Tuning a nanobody against a DUF4286 protein

The target is a DUF4286 domain-containing protein from Xanthomonadales, and the sequence used here may be just one domain of it. The binder is a nanobody, or single antibody domain.

Target sequence: MSAGVVYEVNLDLDAAIADDYRAWLGPHTREILALPGFLEARIHTQLDPPAEPGRVRLSVRYRLDRQESLDAYVRDHAPRMRADAVARFGDRFSATRRVLRED

Starting nanobody: QVQLQESGGGLVQAGGSLRLSCTTSGFTFRRFAMSWFRQAPGEEREFVGAIRGGDGSTDYADSVKGRFTISRDNAKNTFYLQMNSLKTEDTAVYYCAKSNDLDFYDSEDWYDYWGQGTQVTVSS

The two are predicted to dock like this:
Amino acid sequence: MSAGVVYEVNLDLDAAIADDYRAWLGPHTREILALPGFLEARIHTQLDPPAEPGRVRLSVRYRLDRQESLDAYVRDHAPRMRADAVARFGDRFSATRRVLRED
Amino acid sequence: QVQLQESGGGLVQAGGSLRLSCTTSGFTFRRFAMSWFRQAPGEEREFVGAIRGGDGSTDYADSVKGRFTISRDNAKNTFYLQMNSLKTEDTAVYYCAKSNDLDFYDSEDWYDYWGQGTQVTVSS
Repeated sequence: MSAGVVYEVNLDLDAAIADDYRAWLGPHTREILALPGFLEARIHTQLDPPAEPGRVRLSVRYRLDRQESLDAYVRDHAPRMRADAVARFGDRFSATRRVLRED
Repeated sequence: QVQLQESGGGLVQAGGSLRLSCTTSGFTFRRFAMSWFRQAPGEEREFVGAIRGGDGSTDYADSVKGRFTISRDNAKNTFYLQMNSLKTEDTAVYYCAKSNDLDFYDSEDWYDYWGQGTQVTVSS
């Protein structure tokens, strides 16, 4: 049996679009939560280390039931979900990602 | 709007060199990874190499490592692929691609913006 996983998306936003990004992000994460294997999502504002001047940093942590569910998300849905953000916000955000196993 | 345009392709003899350019507009390199892909006739697009956002470190597919070098010129908004010791197997259309991620991926699925491509033909 595969252990649960956490999919962490760390976002660096232009502060000028941060309020709009947050307003979009709520519905976006709820859409992702409806996909197979997604158990919860939590949005955080990074406090330390502080964002660079003019930037806001957010972290979205998705908890999934197993690695195979994340693999399916990456294969079947992730390109469209990223395209939604890119169409709306262009280059005013950037991301890093990591995957963690729950122990 | 983000735009990418490749140039510098052409015909070259095996063992020769070419430098490809990707002229960009609408973004700042240091926040995004940029990659080169190539596609030979009848094949899928294949990862060639990338430069990370942030520290600008580079990485390459095994098939080109030691022969190809990626660099960027932030003042000109231009991203380069220097190709040395070219082989007939390097014949392909070469594409530059941009992600909104700081790190690169070797799968085309993670790239949101693509140039139109430039043909490189290596003759024996």

Residues are numbered sequentially along each chain, not by an antibody scheme. The site on the target runs from a helix bearing Arg82 and Val86, through a loop at Gly90 and Asp91, into a strand from Phe93 to Arg97. The nanobody's CDR3 loop lies along this stretch, while its CDR1 loop also reaches a charged patch made of the target's Asp12, Glu52 and Arg55.

Every structure and outcome here reflects how a prediction model sees the interface, and none comes from an experiment. Each design is made from, and compared with, the best one so far, called the working design.

1. With R31T, the modelled interaction gets much weaker. In the starting nanobody, Arg31 of CDR1 forms salt bridges with the target's Asp12 and Glu52 and rests against Arg55 despite their like charges. Threonine is short and neutral, so it probably cannot hold that acidic pair, although the variant has no reliable pose to inspect. The starting nanobody remains the working design.

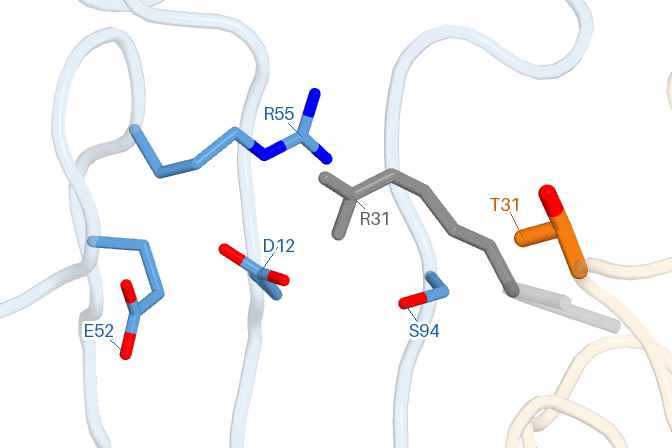
R31T beside target Asp12, Glu52, Arg55 and Ser94, with the old side chain in gray, the new one in orange and target residues in blue. Dashes in these pictures mark polar contacts in a single prediction; the description keeps to bonds found in a majority of the models.

2. G26R is expected to help. This CDR1 position only grazes the target's Asp91, whether it holds glycine or arginine, and elsewhere the binder's Trp110 loses contact with target Val74. A positive charge near an aspartate could be favorable, but no salt bridge appears and the contacts do not explain the gain. Arg26 enters the working design.

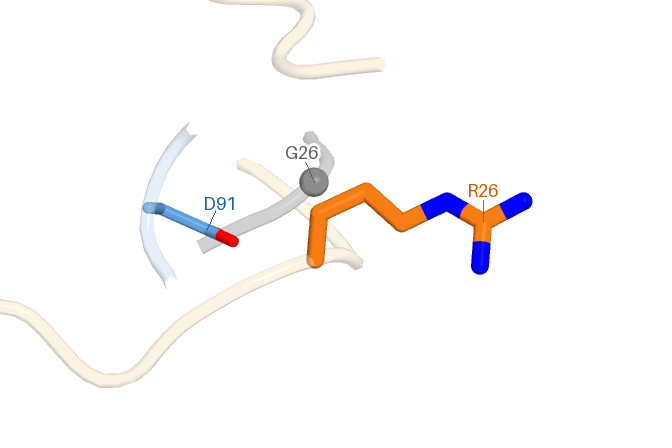
G26R shown with target Asp91.

3. R31Q weakens the modelled interaction. Glutamine merely brushes the target's Arg55 and Ser94, and the salt bridges to Asp12 and Glu52 are gone. The neighboring binder residue, Arg30, also loses its bridge to Glu52. Since a fairly long polar side chain falls short, as threonine does, the positive charge is probably what matters. Arg31 stays.

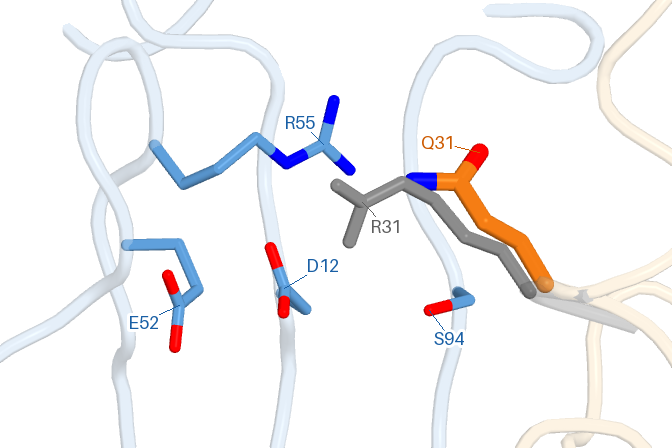
R31Q among target Asp12, Glu52, Arg55 and Ser94.

4. R26K+N100Y is expected to hurt badly. Asn100, in CDR3, sits against the target's Val86 and Phe93, hydrogen-bonds to the backbone of Gly90 and Phe93, and pairs its own backbone with that of Ala95. Arg26 has only its light touch on target Asp91. The variant cannot be placed with confidence. A bulky ring at position 100 is the likelier cause, but this design does not separate the substitutions, and both are dropped.

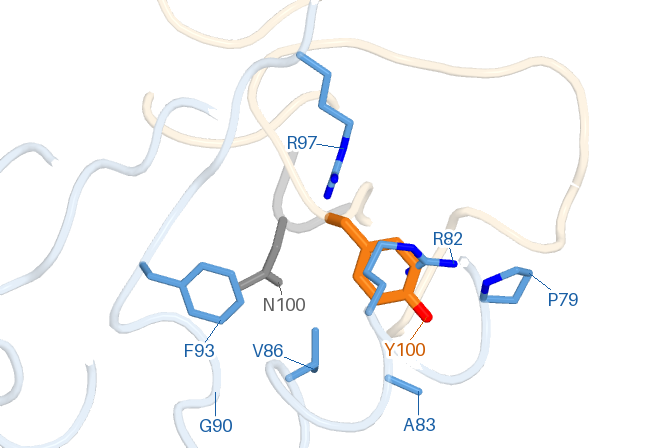
N100Y, with the variant laid onto the earlier design's pose, near target Arg82, Val86, Gly90 and Phe93.

5. D112W leaves the modelled interaction about where it was. In the working design, Asp112 of CDR3 leans on the target's Val86. Tryptophan covers more of that helix, reaching Arg82 and Ala83 as well, yet the wider contact brings no clear predicted benefit. The substitution is not kept.

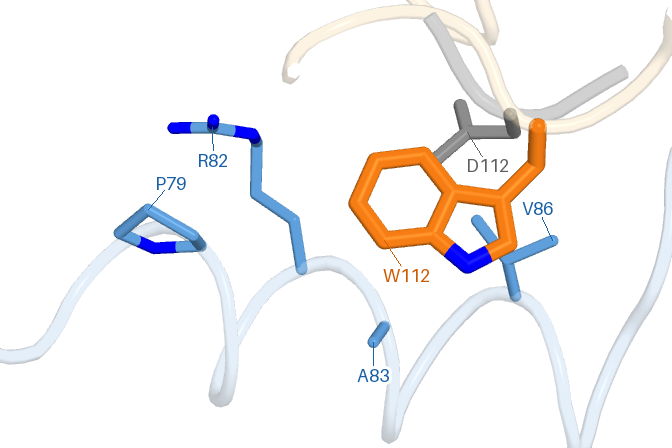
D112W next to target Pro79, Arg82, Ala83 and Val86.

6. D109T is expected to make little difference. This CDR3 residue makes a backbone hydrogen bond to the target's Arg82, and threonine makes it too. A bond formed through the main chain can survive a change of side chain, which plausibly explains the tolerance. The working design keeps Asp109.

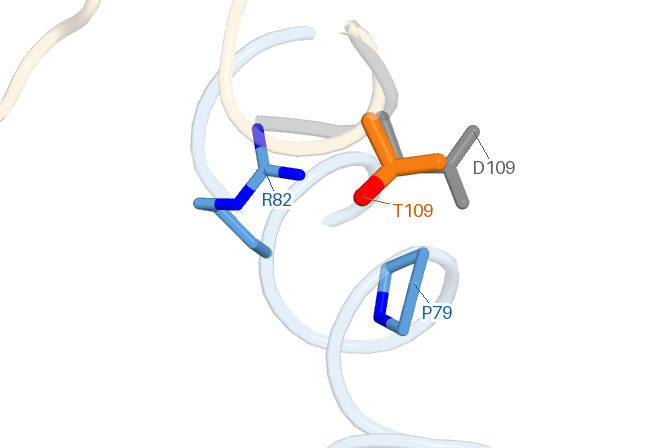
D109T with target Pro79 and Arg82.

7. After N100V, the modelled interaction is far weaker. Valine still touches the target's Val86 but loses the packing on Phe93 and the hydrogen bonds to Gly90, Phe93 and Ala95. Farther off, binder Phe27 leaves target Asp91, and binder Asp109 loses its bond to Arg82. Valine's side chain cannot hydrogen-bond, and its branching close to the main chain may also disturb the backbone pairing. Asn100 is retained.

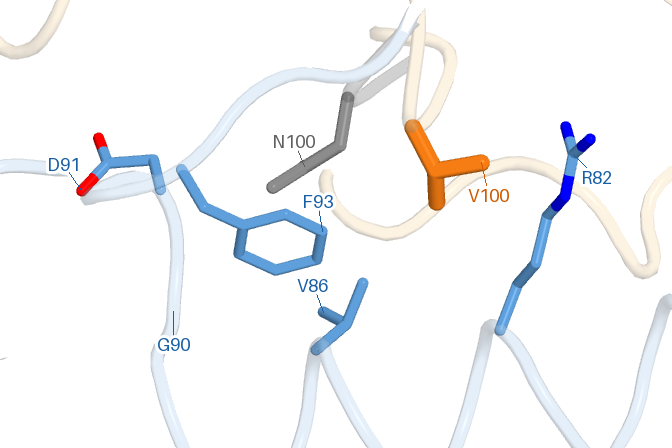
N100V near target Arg82, Val86, Gly90, Asp91 and Phe93.

8. Y105I is predicted to be roughly neutral. Tyr105 in CDR3 only skims the target's Arg97, and isoleucine has no consistent contact at all. Other binder residues shift: Arg31 gains a backbone hydrogen bond to target Ser94, Ser99 gains a hydrogen bond to target Arg82 as Asp109 loses its own, and Asp101 moves its packing from Ala95 to Arg82. These changes may simply cancel out. Tyr105 remains.

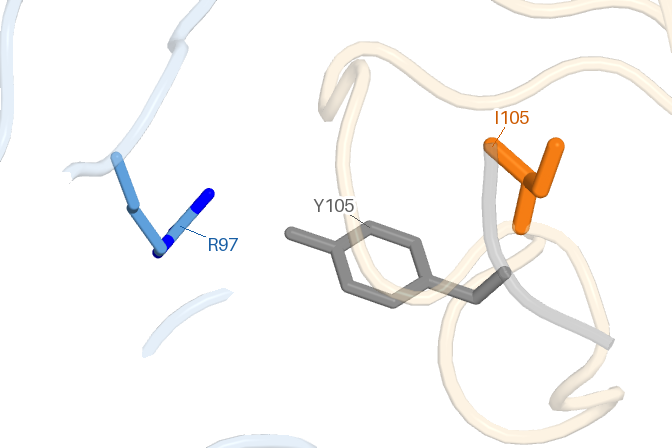
Y105I shown with target Arg97.

9. K98Y+N100M makes the modelled interaction much weaker. Beforehand, Lys98 of CDR3 lightly touches the target's Asp91, while Asn100 bonds to the target backbone. Afterward there is no trustworthy pose. The pair removes both a positive charge near an acid and a hydrogen-bonding amide, and either loss could contribute. Neither substitution is carried forward.

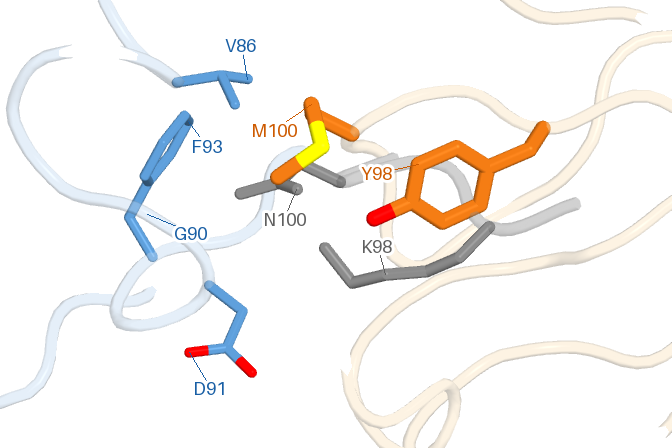
K98Y+N100M beside target Val86, Gly90, Asp91 and Phe93.

10. N100W is expected to hurt a great deal. The nanobody adopts a different pose, in which tryptophan lies against the target's Val74, Ala78, Arg82 and Arg97 and keeps none of asparagine's contacts. The large ring probably does not fit the original spot, and its new packing appears to be a poor trade for the hydrogen bonds. The working design is unchanged.

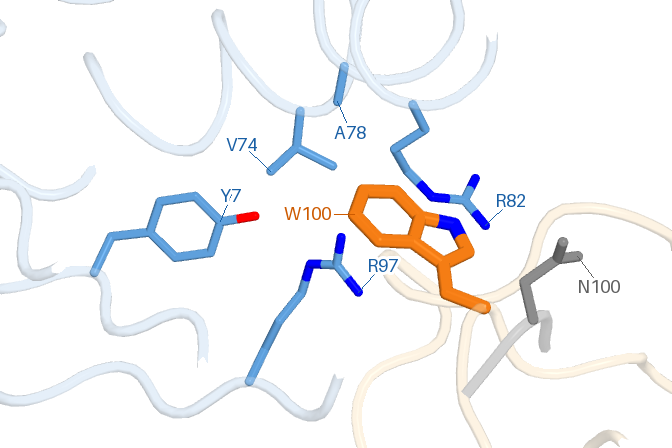
N100W, with the old binder laid onto the new pose, among target Tyr7, Val74, Ala78, Arg82 and Arg97.

11. With R26V, the modelled interaction holds steady. Valine grazes the target's Asp91 just as arginine does. That a neutral side chain fares about as well argues against charge as the reason for the gain in design 2. Replacing a flexible glycine may instead steady CDR1, though the contacts cannot confirm this. Arg26 stays in place.

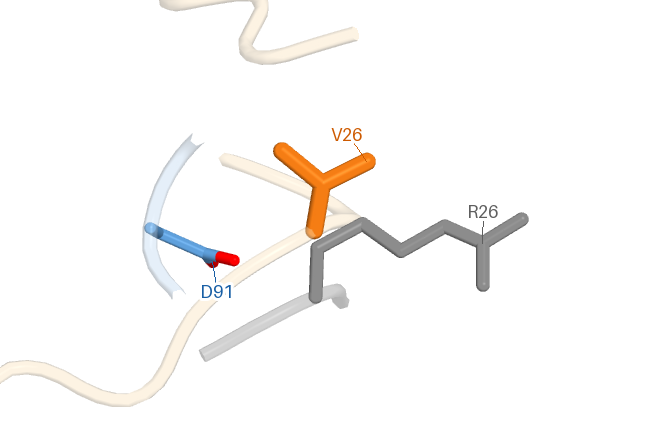
R26V shown with target Asp91.

12. D101E strengthens the modelled interaction. At this CDR3 position, both acids pack against the target's Ala95 and Arg97 and form a salt bridge with Arg97, so the contacts alone do not account for the difference. Glutamate is one carbon longer and may meet the arginine with less strain. Glu101 joins the working design.

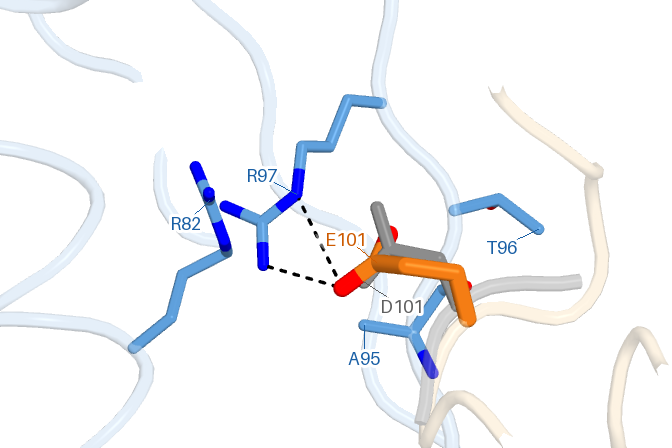
D101E with target Arg82, Ala95, Thr96 and Arg97.

13. D112M is expected to help. Where aspartate touches only the target's Val86, methionine also lies along Arg82 and Ala83, and the binder's Phe32 picks up a contact with target Phe93. Tryptophan reaches the same helix residues in design 5 without benefit, so coverage is not the whole explanation. Flexible methionine may fit more comfortably, or the presence of Glu101 may matter. Met112 is carried forward.

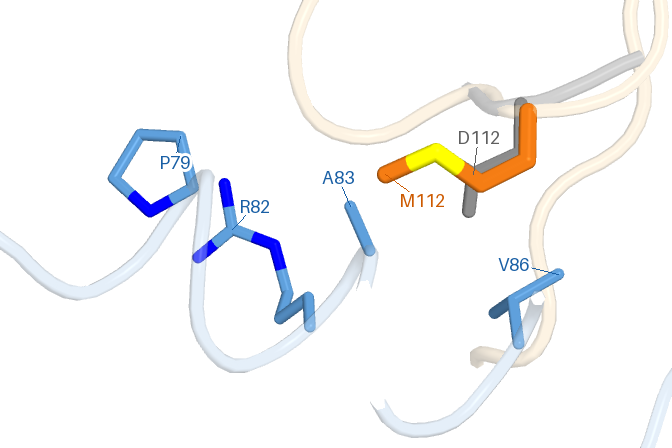
D112M next to target Pro79, Arg82, Ala83 and Val86.

14. With N100D, the modelled interaction weakens sharply. No dependable pose emerges, even though aspartate is almost the same shape as asparagine. Asparagine's amide can donate hydrogen bonds to backbone carbonyls, presumably those of the target's Gly90 and Phe93, whereas aspartate would face those oxygens with a negative charge and no donor. Shape alone seems insufficient, and Asn100 stays.

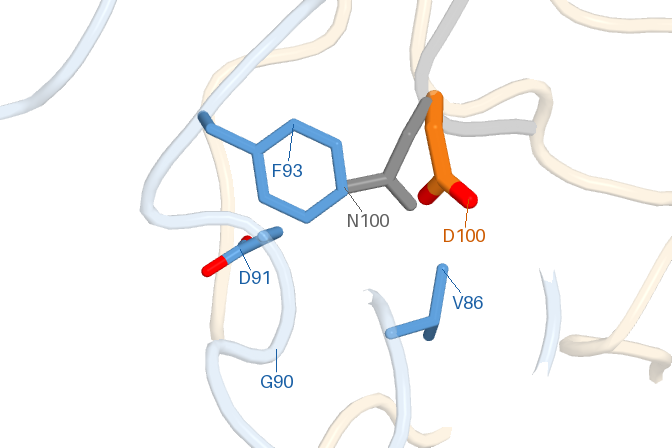
N100D, with the variant laid onto the earlier design's pose, near target Val86, Gly90, Asp91 and Phe93.

15. N100L is expected to hurt. Leucine nestles against the target's Val86, Asp91 and Phe93 and preserves the backbone pairing with Ala95, but gives up the side-chain hydrogen bonds to Gly90 and Phe93. Its roughly asparagine-like outline, with no charge, may explain why the loss is milder than in the other designs that alter this position. The substitution is set aside.

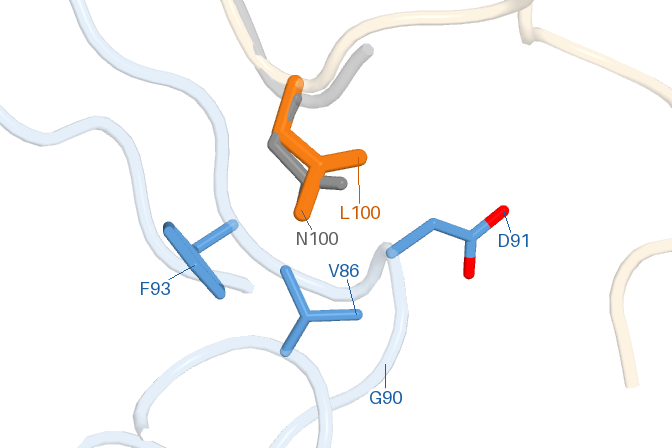
N100L among target Val86, Gly90, Asp91 and Phe93.

16. With D103N+M112P, the modelled interaction gets stronger. In CDR3, Asp103 has no lasting contact, while Asn103 just reaches the target's Thr96. Proline keeps methionine's contact with target Val86 but lets go of Arg82 and Ala83. Elsewhere, binder Tyr113 settles against target Asp91, and Asn100 stops packing against Val86. Proline may stiffen the loop, or removing a negative charge may help, but neither substitution is tested alone. Both are kept.

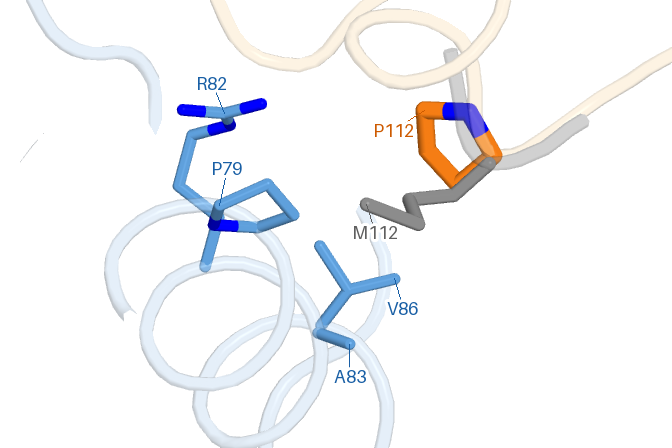
M112P next to target Pro79, Arg82, Ala83 and Val86.

Design 16 is the best overall, carrying G26R+D101E+D103N+D112P relative to the start. Its modelled interaction is much stronger than the starting nanobody's, and its interface is predicted with confidence.

Final nanobody: QVQLQESGGGLVQAGGSLRLSCTTSRFTFRRFAMSWFRQAPGEEREFVGAIRGGDGSTDYADSVKGRFTISRDNAKNTFYLQMNSLKTEDTAVYYCAKSNELNFYDSEDWYPYWGQGTQVTVSS

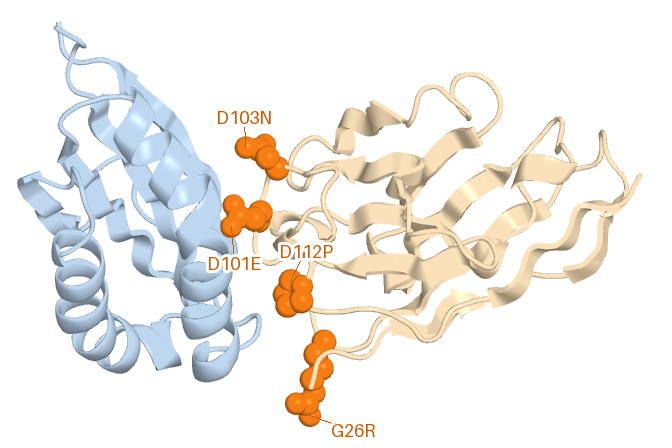
The whole final complex, with the target in pale blue, the binder in pale orange and the side chains that differ from the start as orange spheres.

Against this target, the predictions favor keeping the binder's Asn100 and Arg31 above all. Position 100 appears to need a compact, neutral amide that bonds to the target backbone at Gly90 and Phe93, while its main chain and that of Leu102 pair with target Ala95. Position 31 does best with a long, positive side chain that reaches the target's Asp12 and Glu52, supported by the neighboring Arg30.

Around those anchors, the predictions favor an acid at binder position 101 facing target Arg97, with glutamate ahead of aspartate, and arginine or valine over glycine at position 26. At position 112, over target Val86, they favor a modest nonpolar residue: methionine, or proline together with Asn103. In the final model, the binder's Phe32, Trp110 and Tyr113 supply aromatic packing, and its Lys98 and Asp109 form salt bridges with target Asp91 and Arg82, respectively.

The changes tried at binder positions 105 and 109 are predicted to matter little, and extra bulk at 112 is no gain in itself. What the predictions argue against is removing the charge at position 31, or putting a hydrophobic, aromatic or acidic side chain at position 100.